# A Minibinder for a Metal-Binding Protein, Side Chain by Side Chain

Let's begin with a tyrosine. It sits in a loop of our target, a metal-binding protein from Pseudomonadota, and two helices of a 75-residue minibinder gather around it.

Here is the target: MSGCGKPMKCDCDDQPAIRRIDGTLAALFPGFQRVDAADWTALLRCQTCGQLWAVDEWDKYQIQFAVKVNATKGWNASDEALRKEYLAQLRGENAAAKCMWNGCEKNQLNGSAYCVDHLYATGART

And here is the starting binder: PSPREEAEEALREIRALAREYGLSGNQIVEKLYAARHEAKKRLSRADLKRFMDVLWPVIQRIRRDPGYVAEFLAQ

This is the structural model for those sequences.
Amino acid sequence: MSGCGKPMKCDCDDQPAIRRIDGTLAALFPGFQRVDAADWTALLRCQTCGQLWAVDEWDKYQIQFAVKVNATKGWNASDEALRKEYLAQLRGENAAAKCMWNGCEKNQLNGSAYCVDHLYATGART
Amino acid sequence: PSPREEAEEALREIRALAREYGLSGNQIVEKLYAARHEAKKRLSRADLKRFMDVLWPVIQRIRRDPGYVAEFLAQ
């Protein structure tokens, strides 16, 4: 990246792929390009290194995350898949009990009545 | 119906389910968040806030006071 008129250095590589944030996009990601948005999440691009981030807009009732994604095409689905993987790893599966969503046959996550897909559908992220 | 009325209806539906199936406090909270998540797909930020003005006190109360579930079910 030529870097004329912009910082030649950023810290995107030092950040984890999924990180908890607290604040507005403007305050936390100044100078990032807004590429797209969906479902109260914005796709931002670091103008120094090109790293794409799917970033939750501020929401009083829900913990915010910022998630590294690899491409603009399909970013919302990629973001969802990464967050579900994180949620499942954080909670762990309960192999002894089935998800209580009508017709679902997947295992519950620990501490939940639901599998990862249905817990995620309730809006849970941790 | 108004966002507040929608939230009150969601509460009634979840209370009925909780009675019928013996839902725990955690399960009730998960159902309340599911209702919020569905509303979030349709409502503006302002309307969702009004929706949550109804649900949020219930969620907080269930999380902070295990005995409240019995009171919630009695309503």

All the structures and outcomes we discuss are computed, not measured.

That tyrosine is target Y61. Together with target W40 and D59, it forms a patch that meets binder helix 3 and the later part of helix 2. The earlier part of helix 2 lies across a second patch, around target S112, A113 and Y114. Substitutions are always in the binder, and each candidate is built on and compared with the best design so far, which we call the reference.

## 1. R36A

We first shorten an arginine in helix 2 with R36A, and the candidate ranks far worse. Binder R36 forms a salt bridge with target D59, lies against target Y61 and hydrogen-bonds to target Q62. Alanine has neither the reach nor the charge for these jobs, which probably explains why the binder can no longer be placed reliably. The starting design remains the reference.

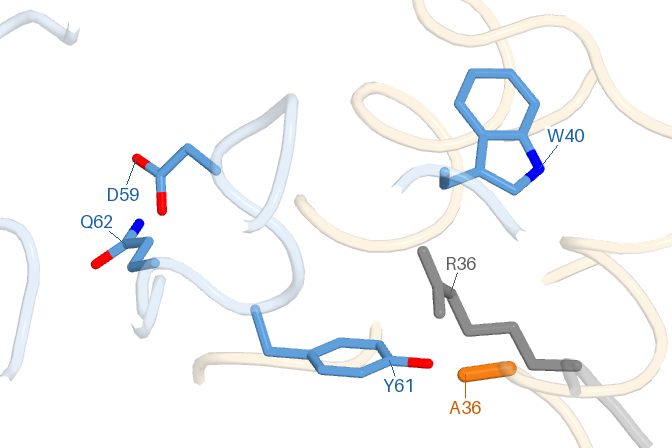
R36A is shown with the old side chain in gray, the new one in orange, and target W40, D59, Y61 and Q62 in blue. These views use one predicted model apiece and draw its polar contacts as dashes; some don't hold up in repeat predictions, and the text doesn't count them.

## 2. Q27R and A34T

With Q27R and A34T, both in helix 2, the design comes out behind in the prediction. In the reference, binder Q27 rests on target A113, and binder A34 on target T122. Both replacements are larger, so crowding is plausible, but the new pose is uncertain and we cannot separate their effects. Neither is kept.

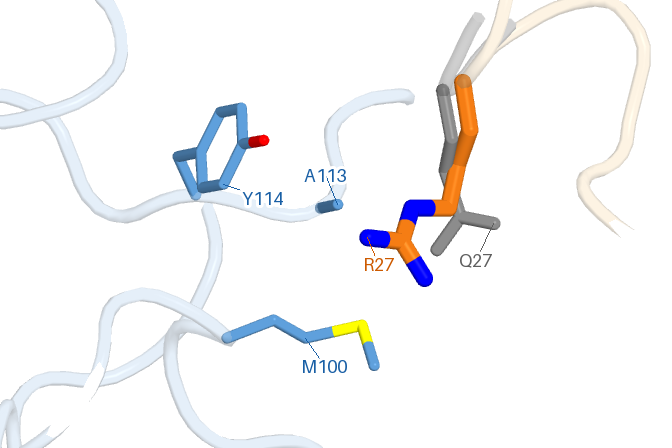
Q27R appears with target M100, A113 and Y114.

## 3. Y21H

Moving to helix 1, we come to Y21H, which ranks better. The tyrosine has no consistent partner on the target, whereas the smaller histidine settles against target M100. Binder L23 now reaches that methionine too, and binder Q27 gains packing and a hydrogen bond to the backbone of target S112, although binder H37 loses touch with target G123. The smaller ring may let this end of the interface sit more snugly. This candidate becomes the reference.

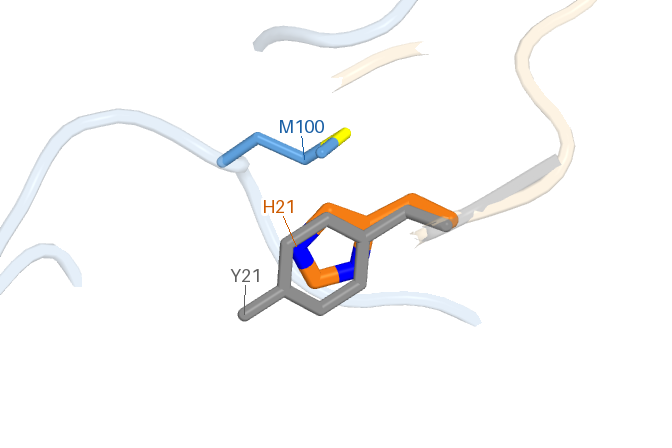
Y21H is drawn beside target M100, with the old binder laid onto the new pose.

## 4. N26F and Q27R

Next we pair N26F with Q27R, early in helix 2, and the modelled interface deteriorates sharply. Binder N26 and Q27 hydrogen-bond to the backbone of target G111 and S112, respectively. Amides suit the exposed backbone of a loop, while a phenyl ring offers no such bond and arginine is longer and charged. Without a dependable pose, that reasoning remains an inference, and we keep the reference.

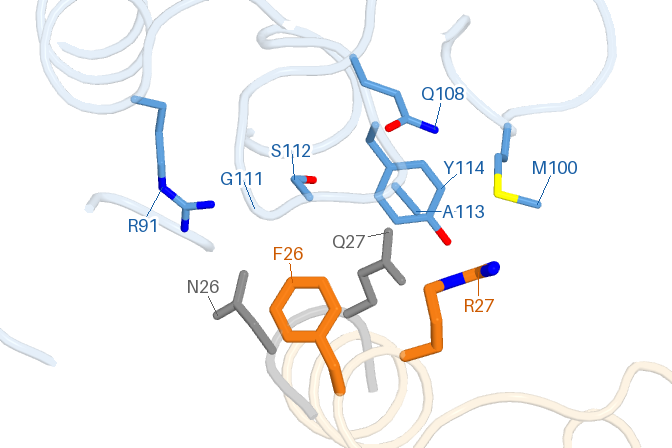
N26F and Q27R are shown with target residues including G111, S112, A113 and Y114.

## 5. E30V and M52K

The candidate carrying E30V in helix 2 and M52K in helix 3 is far inferior by the score. Binder E30 makes a salt bridge with target R91 and hydrogen bonds to target S112 and the A113 backbone, none of which a valine side chain can supply. Binder M52 gives target Y61 a nonpolar surface, where lysine would bring a charge. Either change could be why no convincing pose emerges, and both are dropped.

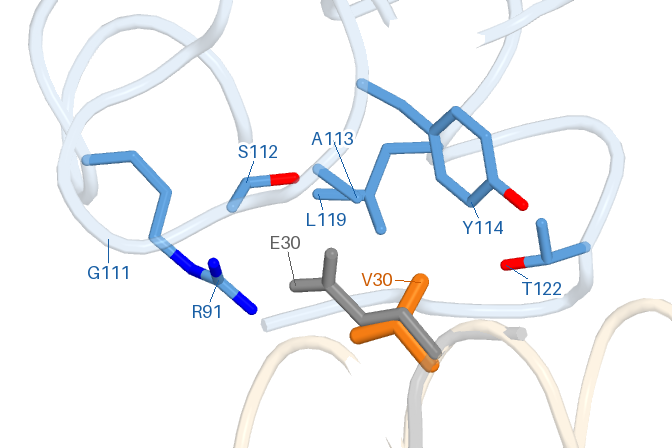
E30V is laid onto the earlier design's pose, near target R91, S112, A113, Y114 and L119.

## 6. H37Y and K49D

Now take H37Y in helix 2 with K49D in helix 3: this candidate comes out far ahead in the prediction. Binder H37 touches target A121 and hydrogen-bonds to its backbone. Tyrosine gives up that bond but spans target A121 and W101. Meanwhile, binder K49 only grazes target Y61, whereas aspartate hydrogen-bonds to it.

A hydrogen bond from binder K31 to target Y114 is lost, but the added aromatic packing, the new polar contact or both apparently outweigh the losses. Both substitutions enter the reference.

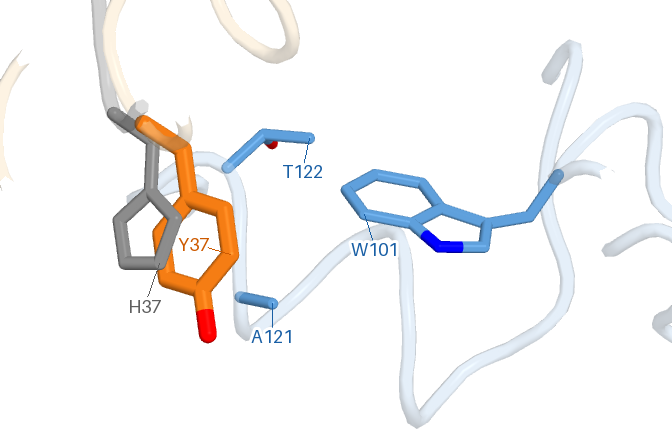
H37Y is seen with target W101, A121 and T122.

## 7. H21R and R36I

Combining H21R and R36I gives a design that underperforms heavily in silico. In the reference, binder H21 leans on target M100, and binder R36 engages target D59 and Y61. The new placement is too uncertain to read. Isoleucine cannot form a salt bridge, which fits what we saw with alanine, though the change in helix 1 may also contribute. The reference stands.

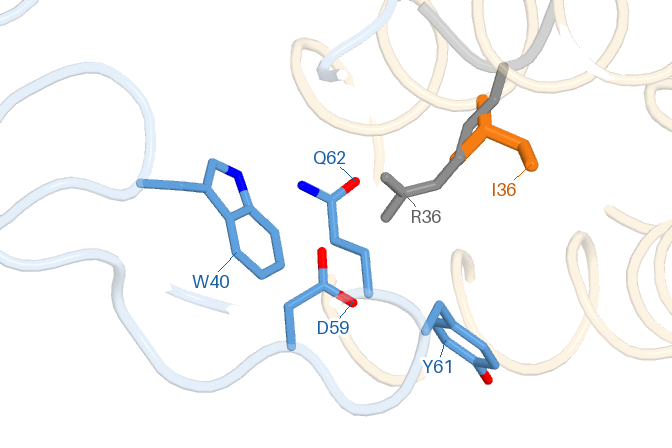
R36I is pictured among target W40, D59, Y61 and Q62.

## 8. Y37I

What about Y37I by itself? It ranks far worse. Where the tyrosine covers target W101 and A121, isoleucine meets target G123 instead. The binder shifts, and despite some new contacts, binder H21 and L23 come away from target M100. Hydrophobicity alone seems insufficient here, and the reach and flat face of a ring probably matter. We keep the tyrosine.

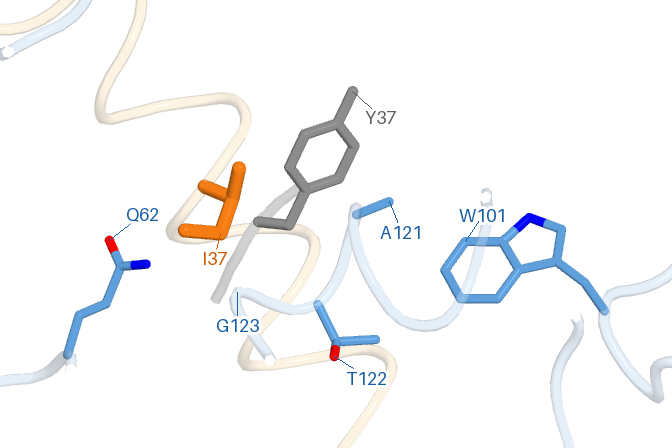
Y37I is shown with target Q62, W101, A121, T122 and G123.

## 9. R36K and E38D

R36K and E38D each preserve a charge in helix 2, and together they come out far behind in the prediction. Lysine retains the salt bridge to target D59 and hydrogen-bonds to target Q62, but loses arginine's packing against target Y61. The shorter aspartate gives up a faint contact with target W101, and binder H21 and L23 again leave target M100.

Arginine's flat guanidinium group may offer something beyond charge, although this pair does not isolate it. Neither substitution goes forward.

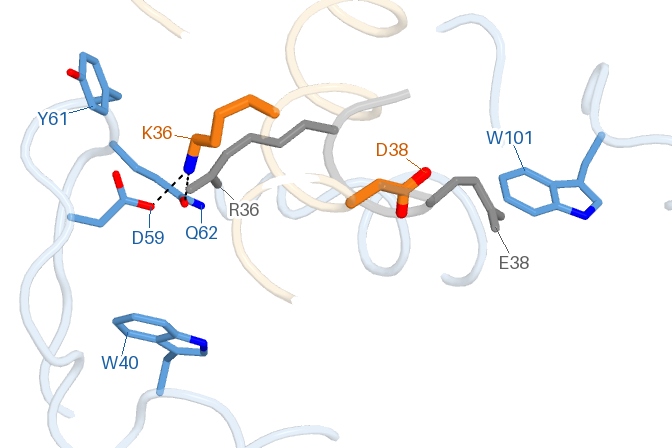
R36K and E38D appear alongside target W40, D59, Y61, Q62 and W101.

## 10. Q27R

Here Q27R comes on its own, and the result is far inferior by the score. Arginine still touches target A113, but glutamine's packing and backbone hydrogen bond at target S112 are gone. The pose moves, so that binder Y37 reaches target R125 while binder E30 loses its own bond to target S112. This loop appears to prefer the shorter, neutral amide, which may also help explain candidates 2 and 4. Glutamine stays.

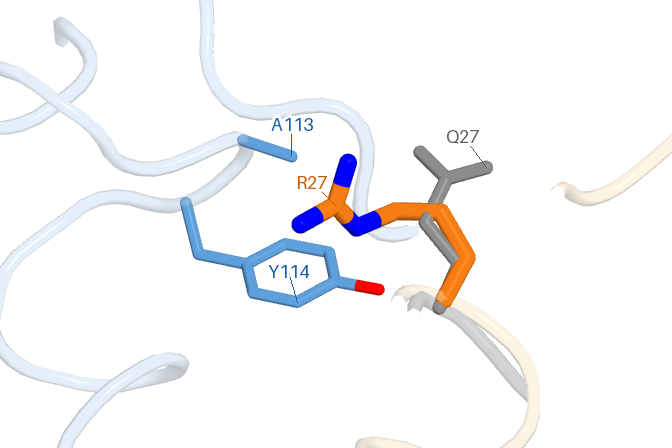
Q27R is drawn with target A113 and Y114, with the old binder superimposed on the new pose.

## 11. E30D and W56Y

With E30D in helix 2 and W56Y in helix 3, the modelled interface improves. Aspartate keeps the hydrogen bonds to target S112 and the A113 backbone, but gives up the salt bridge with target R91 and the contact with target L119. Tyrosine lies against target Y61, as tryptophan does. Binder N26 also loses its bond to target G111.

These contacts do not explain the gain, and we cannot credit either substitution alone. The pair joins the reference.

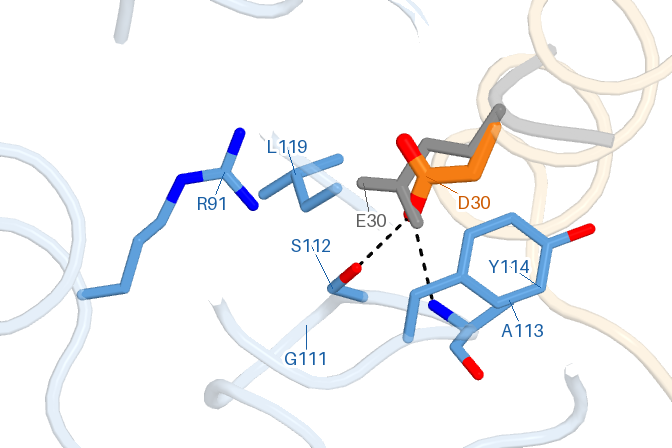
E30D is shown near target R91, G111, S112, A113, Y114 and L119.

## 12. D30V and K31R

Changing two neighbours in helix 2, with D30V and K31R, makes the design rank far worse. Valine touches target Y114 and T122 but lacks aspartate's hydrogen bonds. At binder position 31, lysine's contact with target M100 gives way to arginine's with target W101 and N102. The binder slides, and its Q27 loses the bond to target S112. Polar anchoring on this loop may be what holds the helix in register, though either substitution could drive the movement. Both are set aside.

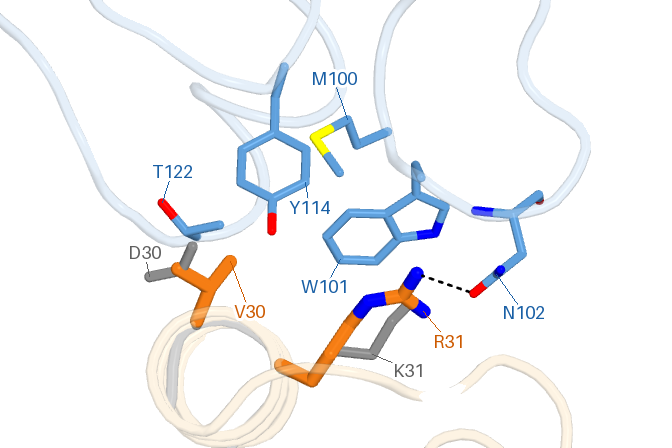
D30V and K31R appear with target M100, W101, N102, Y114 and T122, with the old binder laid onto the new pose.

## 13. A34L

A34L enlarges a side chain in the middle of helix 2, and it underperforms by a wide margin in silico. Alanine nestles against target W101 and Y114. Leucine keeps the first contact but trades the second for target T122. Binder Q27 and D30 actually gain contacts, so the size of the drop has no obvious explanation. Perhaps only a small residue lets the helix sit comfortably against both rings. We retain alanine.

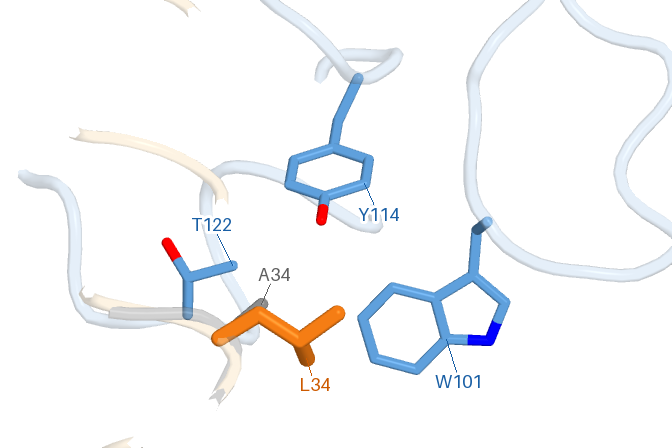
A34L is pictured with target W101, Y114 and T122.

## 14. Y33L and A34W

When Y33L accompanies A34W in helix 2, the modelled interface deteriorates greatly. Binder Y33 hydrogen-bonds to the backbone of target Y61 and rests against target Q62, and a leucine side chain cannot make that bond. Tryptophan, meanwhile, needs much more room than alanine. Either could be costly, but we have no trustworthy pose to inspect. The reference is unchanged.

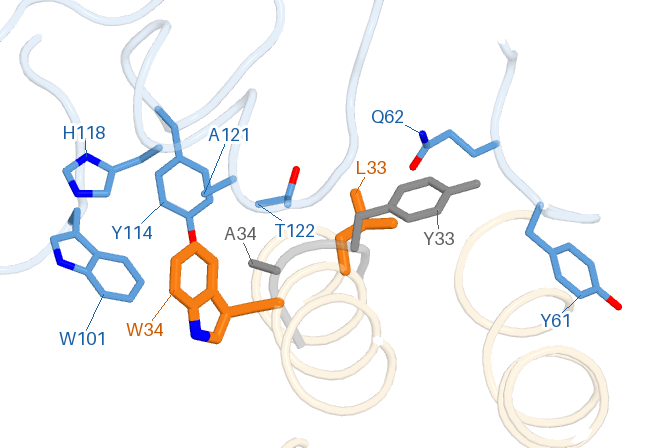
Y33L and A34W are shown with target residues including Y61, Q62, W101 and Y114.

## 15. D30I and L48I

D30I in helix 2, together with L48I in helix 3, comes out far behind in the prediction. The first removes the carboxylate facing target S112 and A113. The second moves the branch point of a side chain that lies on target W40. The binder's placement is unresolved, but the result echoes both valine candidates, again with a second substitution clouding the cause. We keep neither.

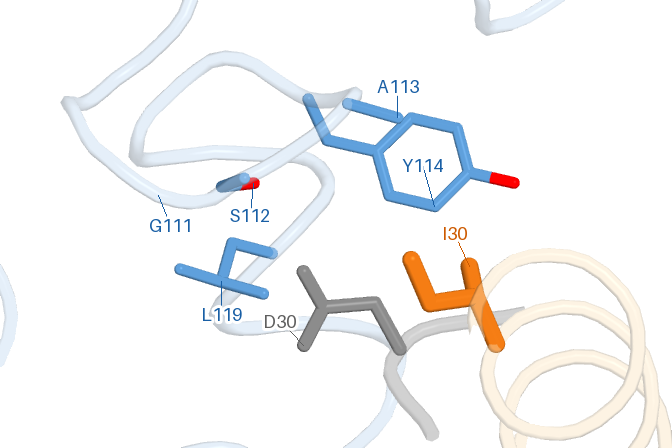
D30I is seen beside target G111, S112, A113, Y114 and L119.

## 16. N26K

N26K adds a positive charge early in helix 2, and the candidate ranks far worse. Asparagine and lysine both merely brush target G111, and binder D30 gains packing against target A113 and L119. The contacts leave this result unexplained, and asparagine stays.

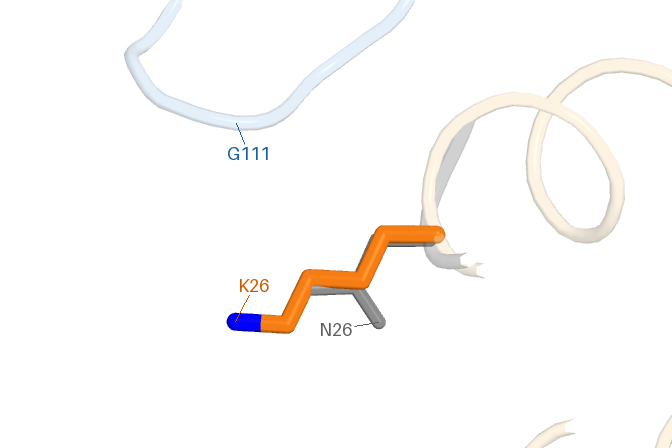
N26K is drawn next to target G111.

## What this target wants from a binder

The overall best is candidate 11, which carries Y21H, E30D, H37Y, K49D and W56Y. It ranks far better than the starting design, and its interface is predicted with confidence.

Here is its sequence: PSPREEAEEALREIRALAREHGLSGNQIVDKLYAARYEAKKRLSRADLDRFMDVLYPVIQRIRRDPGYVAEFLAQ

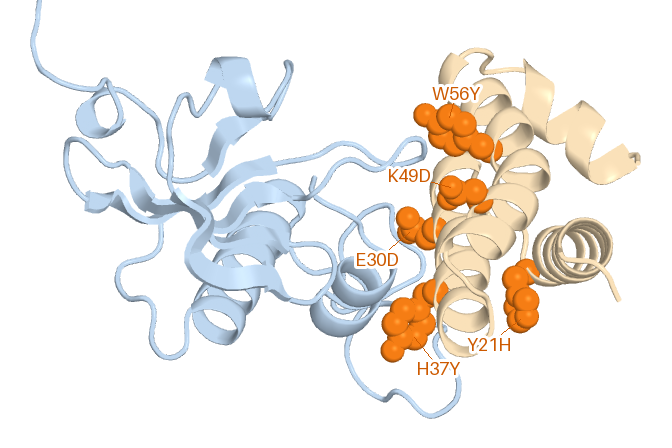
The whole final complex shows the target in pale blue and the binder in pale orange, with side chains that differ from the start as orange spheres.

Around target Y61, the predictions favor arginine at binder position 36, where it pairs with target D59 while lying against target W40 and Y61. Binder Y33, D49 and D53 supply hydrogen bonds to that tyrosine or its backbone, and binder M52 and Y56 supply packing. Binder K40, R45 and L48 cover target W40.

Along the target's S112 loop, they favor compact polar groups: glutamine at binder position 27 and an acid at 30, aspartate in the best design. Around target M100 and W101, they favor histidine at binder position 21, a small alanine at 34 and a tyrosine ring at 37.

As for what to avoid, the single substitutions argue against alanine at binder position 36, arginine at 27, leucine at 34, isoleucine at 37 and lysine at 26. The paired ones warn, less directly, against aliphatic residues at 30, other enlargements at 34 and even lysine at 36. In these predictions, the target prefers polar side chains against its loop backbone and closely fitted shapes against its aromatic rings.